Designing an Antibody Against a Bacterial Tautomerase-Like Protein

A phenylalanine sits on a helical surface, among small hydrophobic side chains and charged ones. This is our site, on a bacterial 4-oxalocrotonate tautomerase-like domain-containing protein, and our binder is an antibody Fv. Every structure and every verdict on binding here comes from computation, not experiment.

The target sequence: MPYLNARICAPQSPETTNKIADFLTELTAEVLGKKKELTSVAVEYVSANEWFIGGTSLDSQGLATFYLDIKITEGSNTKNQKADYIQKVFAAFESVLGSLNPASYIVIHEVRADSWGYEGATQEFRYIKGKTL

The starting antibody: VH: EVQLVESGGGLVQPDGSLRLSCAVSGYILGQFSSINWIRQTPGKGLEWVASVSGWGNTNYNPSVKGRITISRDGSKNTFYLQMNSLRAEDTAVYYCAKDEGGYASPGLDVWGQGTLVTVSS VL: DIQLTQSPSSLSASVGDRVTITCRASKSIEKYYINFLNWYQQKPGRAPKLLIYAASKLQSGVPSRFSGSGSGTHFTLTISSLQPEDFATYYCQQTLEFPPTFGQGTKVEIK

Predicted structure:
Amino acid sequence: MPYLNARICAPQSPETTNKIADFLTELTAEVLGKKKELTSVAVEYVSANEWFIGGTSLDSQGLATFYLDIKITEGSNTKNQKADYIQKVFAAFESVLGSLNPASYIVIHEVRADSWGYEGATQEFRYIKGKTL
Amino acid sequence: EVQLVESGGGLVQPDGSLRLSCAVSGYILGQFSSINWIRQTPGKGLEWVASVSGWGNTNYNPSVKGRITISRDGSKNTFYLQMNSLRAEDTAVYYCAKDEGGYASPGLDVWGQGTLVTVSS
Amino acid sequence: DIQLTQSPSSLSASVGDRVTITCRASKSIEKYYINFLNWYQQKPGRAPKLLIYAASKLQSGVPSRFSGSGSGTHFTLTISSLQPEDFATYYCQQTLEFPPTFGQGTKVEIK
């Protein structure tokens, strides 16, 4: 159900990529209550000379950074769940990537249930299908 | 400058009660931060007793649950540990300490000097 | 409760020595690739002082001769060149599960 796109500025390795996909899947399930088998994670790397924070490239800063974009259905999670998710995901990225620029963002996109879906059906349709008429 | 000062320790008889205080200055608890009580004995070493977060969530070590209550003065930055039905095993130096909170954040980064509680048999 | 066992219980060392202390957890204290293990230093008559958090992160104001490593169930604190002020008792602590628990301590004494 949720779609996650993680953009990474840090040394790339298959080990790092696997760890990121793993903790994003686990945290999305345990904190936001989403199904692991439907949690889609894409991990992309951006060169340090193409990523700027405060107008300065990360190449010159010696820090890592990330940007996480996660899409969920509007109204499906509480403020407390979202706050807990943001702090835990940041901590996991810092553990895997090392020292982070503080301007590493996690954005939770809440999408109207009629405006997205998987397997060719909207999230609104799946909600209604789960009801007994 | 963050400072924590414990008070209220002393000699108490078994089954007695005692109230410890932790006065906090230079710090305002955030969403995930907490004030913690830790006790230390030669036999059991360091043992976490209880905590209260800035938003009022309380947690207790199962070993003391039902006999110990942590609370906060609503108008002051002072935290209390009410201890009832005291036993010889509760004899310890009691510290208050703050946790910055959050997941994987620094642990107990500022401690008070401690206050001694002695439960005589 | 998660039990932490430190080794050795005590050691004697000289100024300049490399000192290694281990902490073993009764179950893994790693979650989401985060290790929930802190190290504290305590001198007689004083409160403990935080040295290391998240197994390997150095607390602000702590000398760089202190370092932490390990994951899962096995952790080490290393002092690369022991100084006179480092003679103390060292404790590990886990914060993954309530109640948070401490190791029994390792006393580092002057030889």

Numbering runs sequentially along each chain. Antibody residues are marked heavy or light, and all others belong to the target. Each mutant is compared with the parent, the best design so far.

What touches our phenylalanine, Phe23? Light Tyr33 does, in a stretch of CDR-L1 where light Lys31 pairs with Glu30 and light Tyr32 and light Ile34 lie against the helices. Light Lys57 reaches Glu94. Heavy Phe32 rests on Gln87, while heavy Tyr103 makes a backbone hydrogen bond with Gln87 and leans on Lys88.

What should we expect from light Y33S? Binding is likely to be severely impaired relative to the parent. The tyrosine lies against Lys19, Asp22, Phe23 and Val96, with a hydrogen bond to Asp22 and a backbone one with Ser95. With serine, the antibody cannot be placed reliably. A hydroxyl alone apparently cannot replace a ring spanning so much surface.

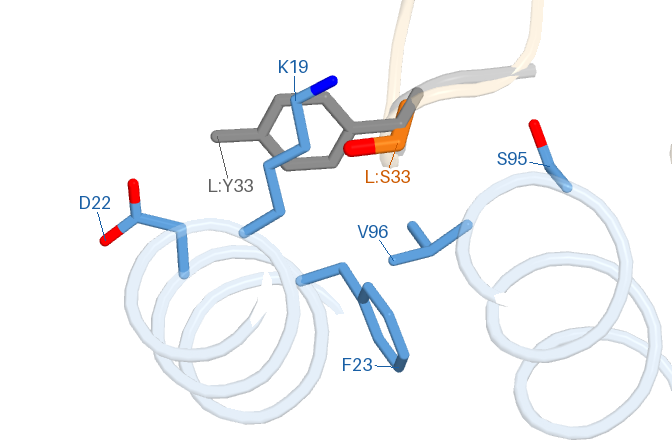
Light Y33S, with the old side chain in gray, the new in orange, and target Lys19, Asp22, Phe23, Ser95 and Val96 in blue. Each close-up shows one of several predicted models, with close polar atoms joined by dashes; the discussion ignores those that don't recur across predictions.

Does light K57D, in CDR-L2, improve binding? No, it is predicted to make it worse. The lysine forms a salt bridge with Glu94, whereas aspartate finds no lasting partner. Reversing the charge removes an attraction and may add repulsion.

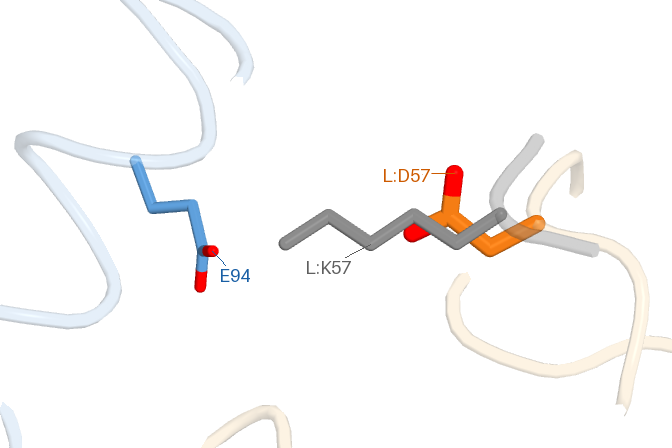
Light K57D, shown with target Glu94.

How does light Y32W affect the bound state? The modelled complex is destabilised. Tyrosine fits against Glu26, Leu27 and Glu30 and hydrogen-bonds to Glu30. Tryptophan still touches Leu27 and Glu30, and both it and heavy Ala104 now reach Lys88. Those gains seem not to repay the loss of the Glu26 contact and the hydrogen bond.

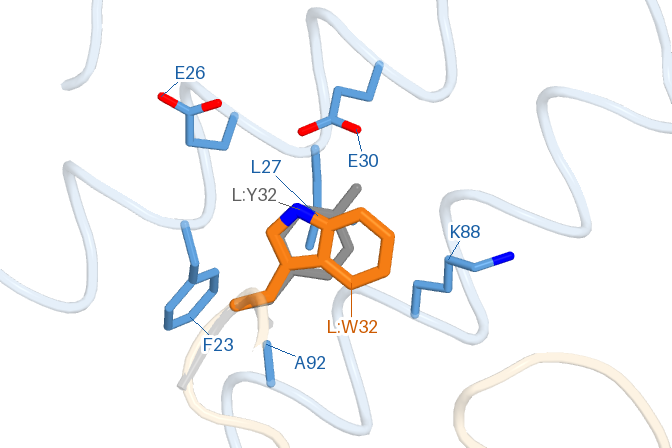
Light Y32W, with target Phe23, Glu26, Leu27, Glu30, Lys88 and Ala92.

Would heavy G102L, in CDR-H3, bind better or worse than the parent? Worse, by prediction. Leucine only grazes Gln87, as glycine does, and neighbouring heavy Tyr103 loses its contact with Lys88. Perhaps the loop needs glycine's flexibility to position that tyrosine.

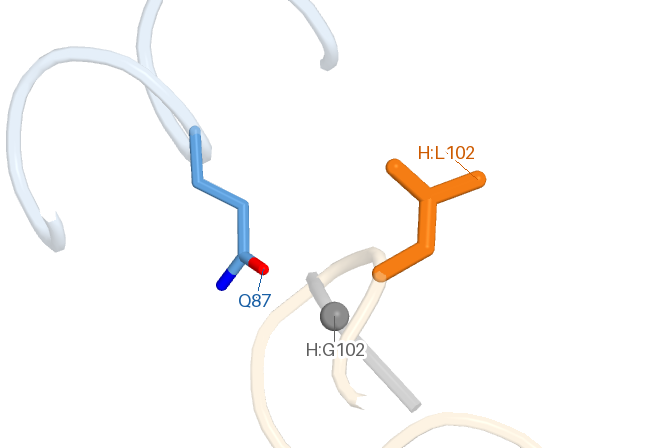
Heavy G102L, with target Gln87.

What is the outlook for light I34K? Binding is expected to be much weaker. Isoleucine covers Ala91 and Ala92, and the lysine mutant has no dependable binding geometry. Alanine methyl groups offer a charge no compensation, which may explain the loss.

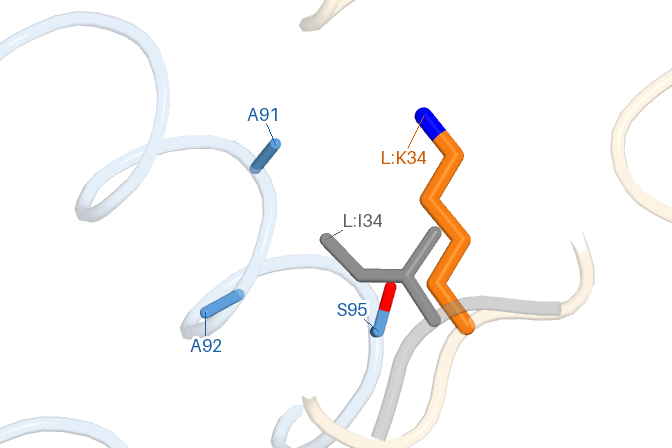
Light I34K, with target Ala91, Ala92 and Ser95.

Does light Y32P strengthen binding? No, predicted binding is far worse. The parent's ring lies along Glu26, Leu27 and Glu30, but no convincing complex emerges with proline. It lacks both the aromatic ring and the hydroxyl, and may also distort CDR-L1.

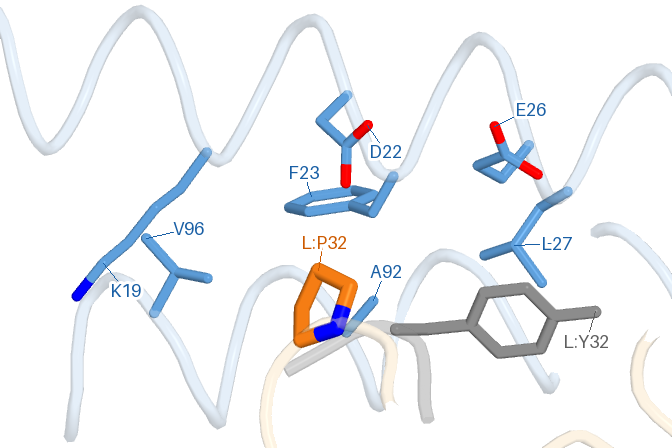
Light Y32P, with target residues including Phe23, Glu26 and Leu27.

What does light I34T do to the bound state? It is predicted to destabilise it greatly. Threonine branches like isoleucine but is smaller and polar, and the antibody's position becomes uncertain. Together with the lysine result, this suggests that Ala91 and Ala92 need a hydrophobic partner.

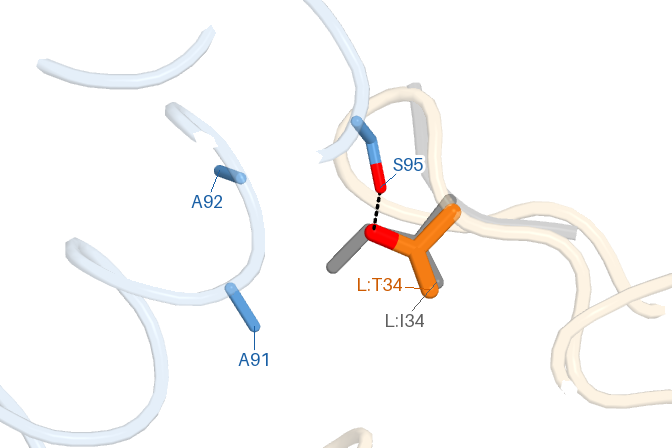
Light I34T, with target Ala91, Ala92 and Ser95.

Would heavy I35L, in CDR-H1, bind more tightly or more weakly? Neither: computed binding is about the same, and the parent stays. Neither side chain holds a contact with the target, and exchanging similar hydrophobic residues probably disturbs little.

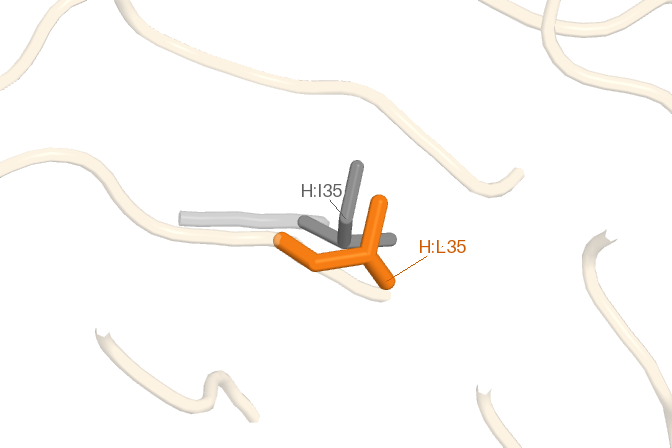
Heavy I35L, with no target residue near enough to draw.

How should light P100Y, in CDR-L3, compare with the parent? Binding is likely improved, and this mutant becomes the parent. Neither proline nor tyrosine consistently touches the target, so the contacts do not explain the gain.

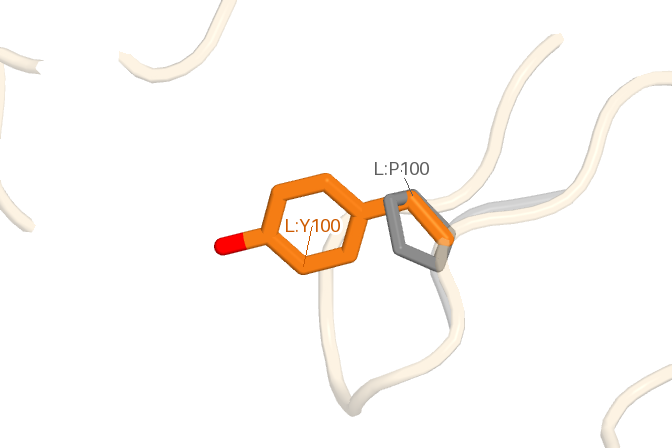
Light P100Y, with no target residue near enough to draw.

Does adding heavy P106K, in CDR-H3, improve binding? Yes, the prediction improves, and the parent now carries both mutations. Proline has no stable target contact, while lysine forms a salt bridge with Glu94. Meanwhile heavy Phe32 lets go of Asp84, and heavy Trp55 of Asn80. The charge pair plausibly outweighs those losses, though removing proline may also help the loop.

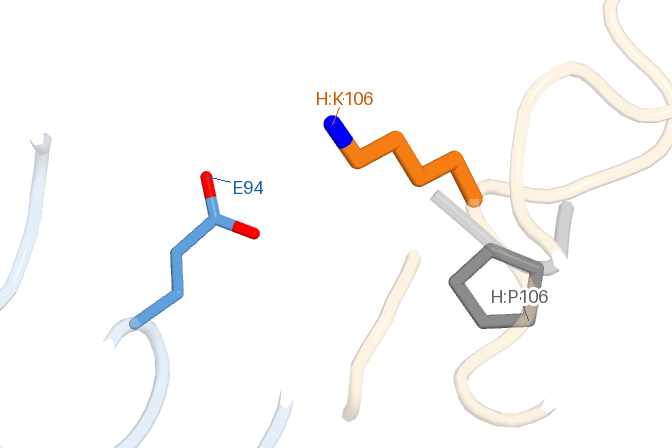
Heavy P106K, with target Glu94 and the old binder laid onto the new pose.

How would you describe the effect of heavy W55R, in CDR-H2? The complex's predicted stability is essentially unaltered, so the parent is kept. Tryptophan rests on Ala83, whereas arginine merely brushes Asn80 and Ala83. The bridge from heavy Lys106 to Glu94 also disappears, which cautions us against crediting that bridge alone for the previous gain.

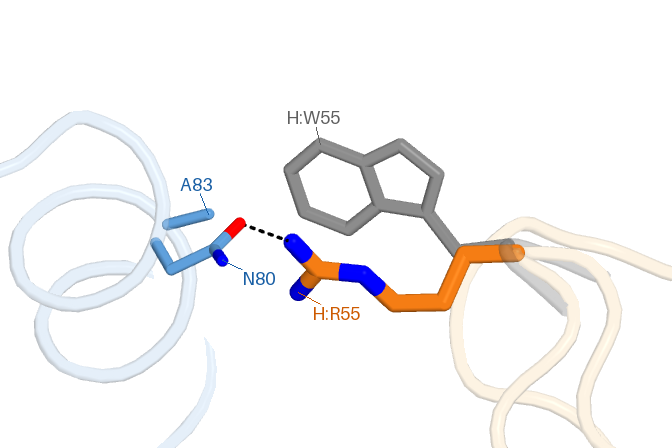
Heavy W55R, with target Asn80 and Ala83.

Would light Y33K bind better or worse than the parent? It is expected to bind far worse. Lysine could in principle pair with Asp22, yet no trustworthy arrangement is found. As with serine, the likely loss is the ring's broad fit against Lys19, Asp22, Phe23 and Val96.

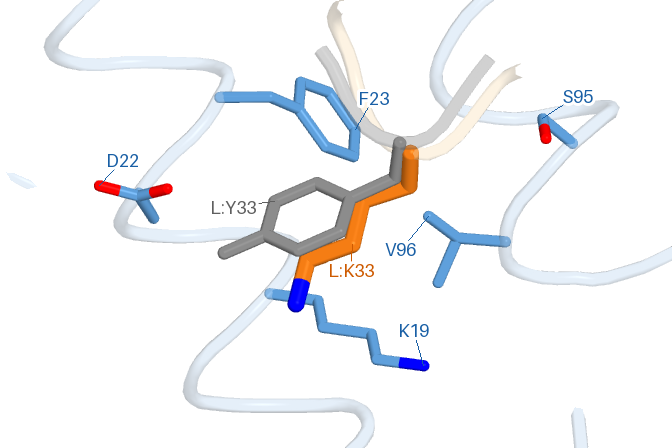
Light Y33K laid onto the earlier design's pose, with target Lys19, Asp22, Phe23, Ser95 and Val96.

What do you expect of heavy F32R, in CDR-H1? Predicted binding is greatly impaired. In the current parent, phenylalanine presses against Ala83 and Gln87, while arginine only skims Gln87. A flexible, charged chain seems a poor substitute for a flat nonpolar face here.

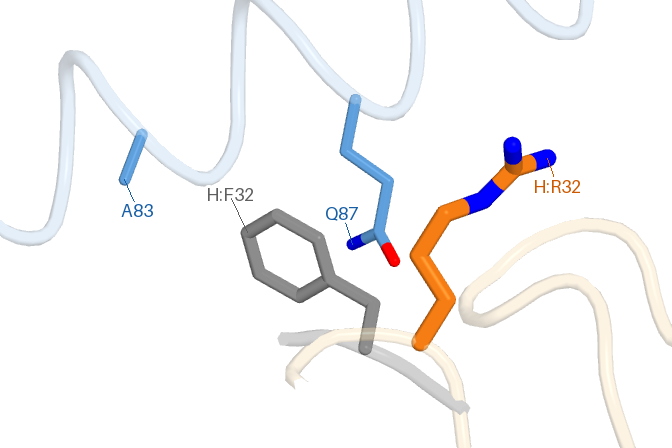
Heavy F32R, with target Ala83 and Gln87.

Does light Y32I help binding? No, modelled binding falls sharply. Isoleucine keeps Leu27 but trades Glu26 and Glu30 for Phe23 and Ala92, while light Ile34 loses its own contact with Ala92. It appears to abandon the glutamates and crowd its neighbour.

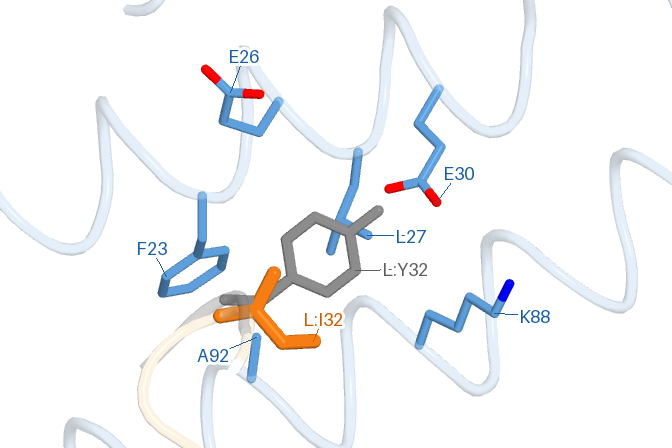
Light Y32I, with target Phe23, Glu26, Leu27, Glu30, Lys88 and Ala92.

What happens to the bound state with light Y32H? It is predicted to be destabilised. Histidine retains Leu27 and the hydrogen bond to Glu30, but loses tyrosine's packing against Glu26 and Glu30. Histidine and tryptophan cost less than proline and isoleucine, suggesting that an aromatic ring matters and that tyrosine best combines fit with hydrogen bonding.

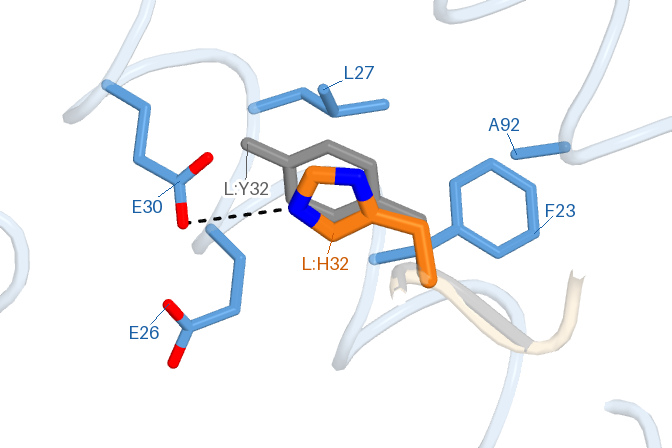
Light Y32H, with target Phe23, Glu26, Leu27, Glu30 and Ala92.

The best design overall carries light P100Y and heavy P106K. Its interface is modelled with confidence, and it is predicted to bind far better than the starting antibody.

Its sequence: VH: EVQLVESGGGLVQPDGSLRLSCAVSGYILGQFSSINWIRQTPGKGLEWVASVSGWGNTNYNPSVKGRITISRDGSKNTFYLQMNSLRAEDTAVYYCAKDEGGYASKGLDVWGQGTLVTVSS VL: DIQLTQSPSSLSASVGDRVTITCRASKSIEKYYINFLNWYQQKPGRAPKLLIYAASKLQSGVPSRFSGSGSGTHFTLTISSLQPEDFATYYCQQTLEFPYTFGQGTKVEIK

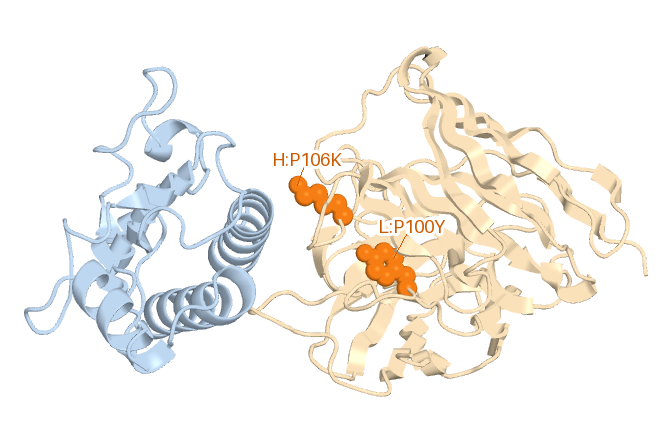
The final complex, with the target in pale blue, the binder in pale orange, and the side chains from light P100Y and heavy P106K as orange spheres.

So what does this target want? The predictions favor an interface built on CDR-L1: light Tyr33 spread over the Phe23 patch, light Tyr32 covering Leu27 and hydrogen-bonding to Glu30, and nonpolar light Ile34 on Ala91 and Ala92. They also favor the ring of heavy Phe32 against Ala83 and Gln87, flexible heavy Gly102 beside heavy Tyr103, and light Tyr100 for reasons the contacts leave open.

Positive charge appears to belong opposite the glutamates. Light Lys31, never varied here, pairs with Glu30, while Glu94 pairs with light Lys57 at the start and heavy Lys106 in the final design. The predictions argue against an acid facing Glu94, polar or charged side chains on the alanines, and giving up the rings of light Tyr32, light Tyr33 or heavy Phe32.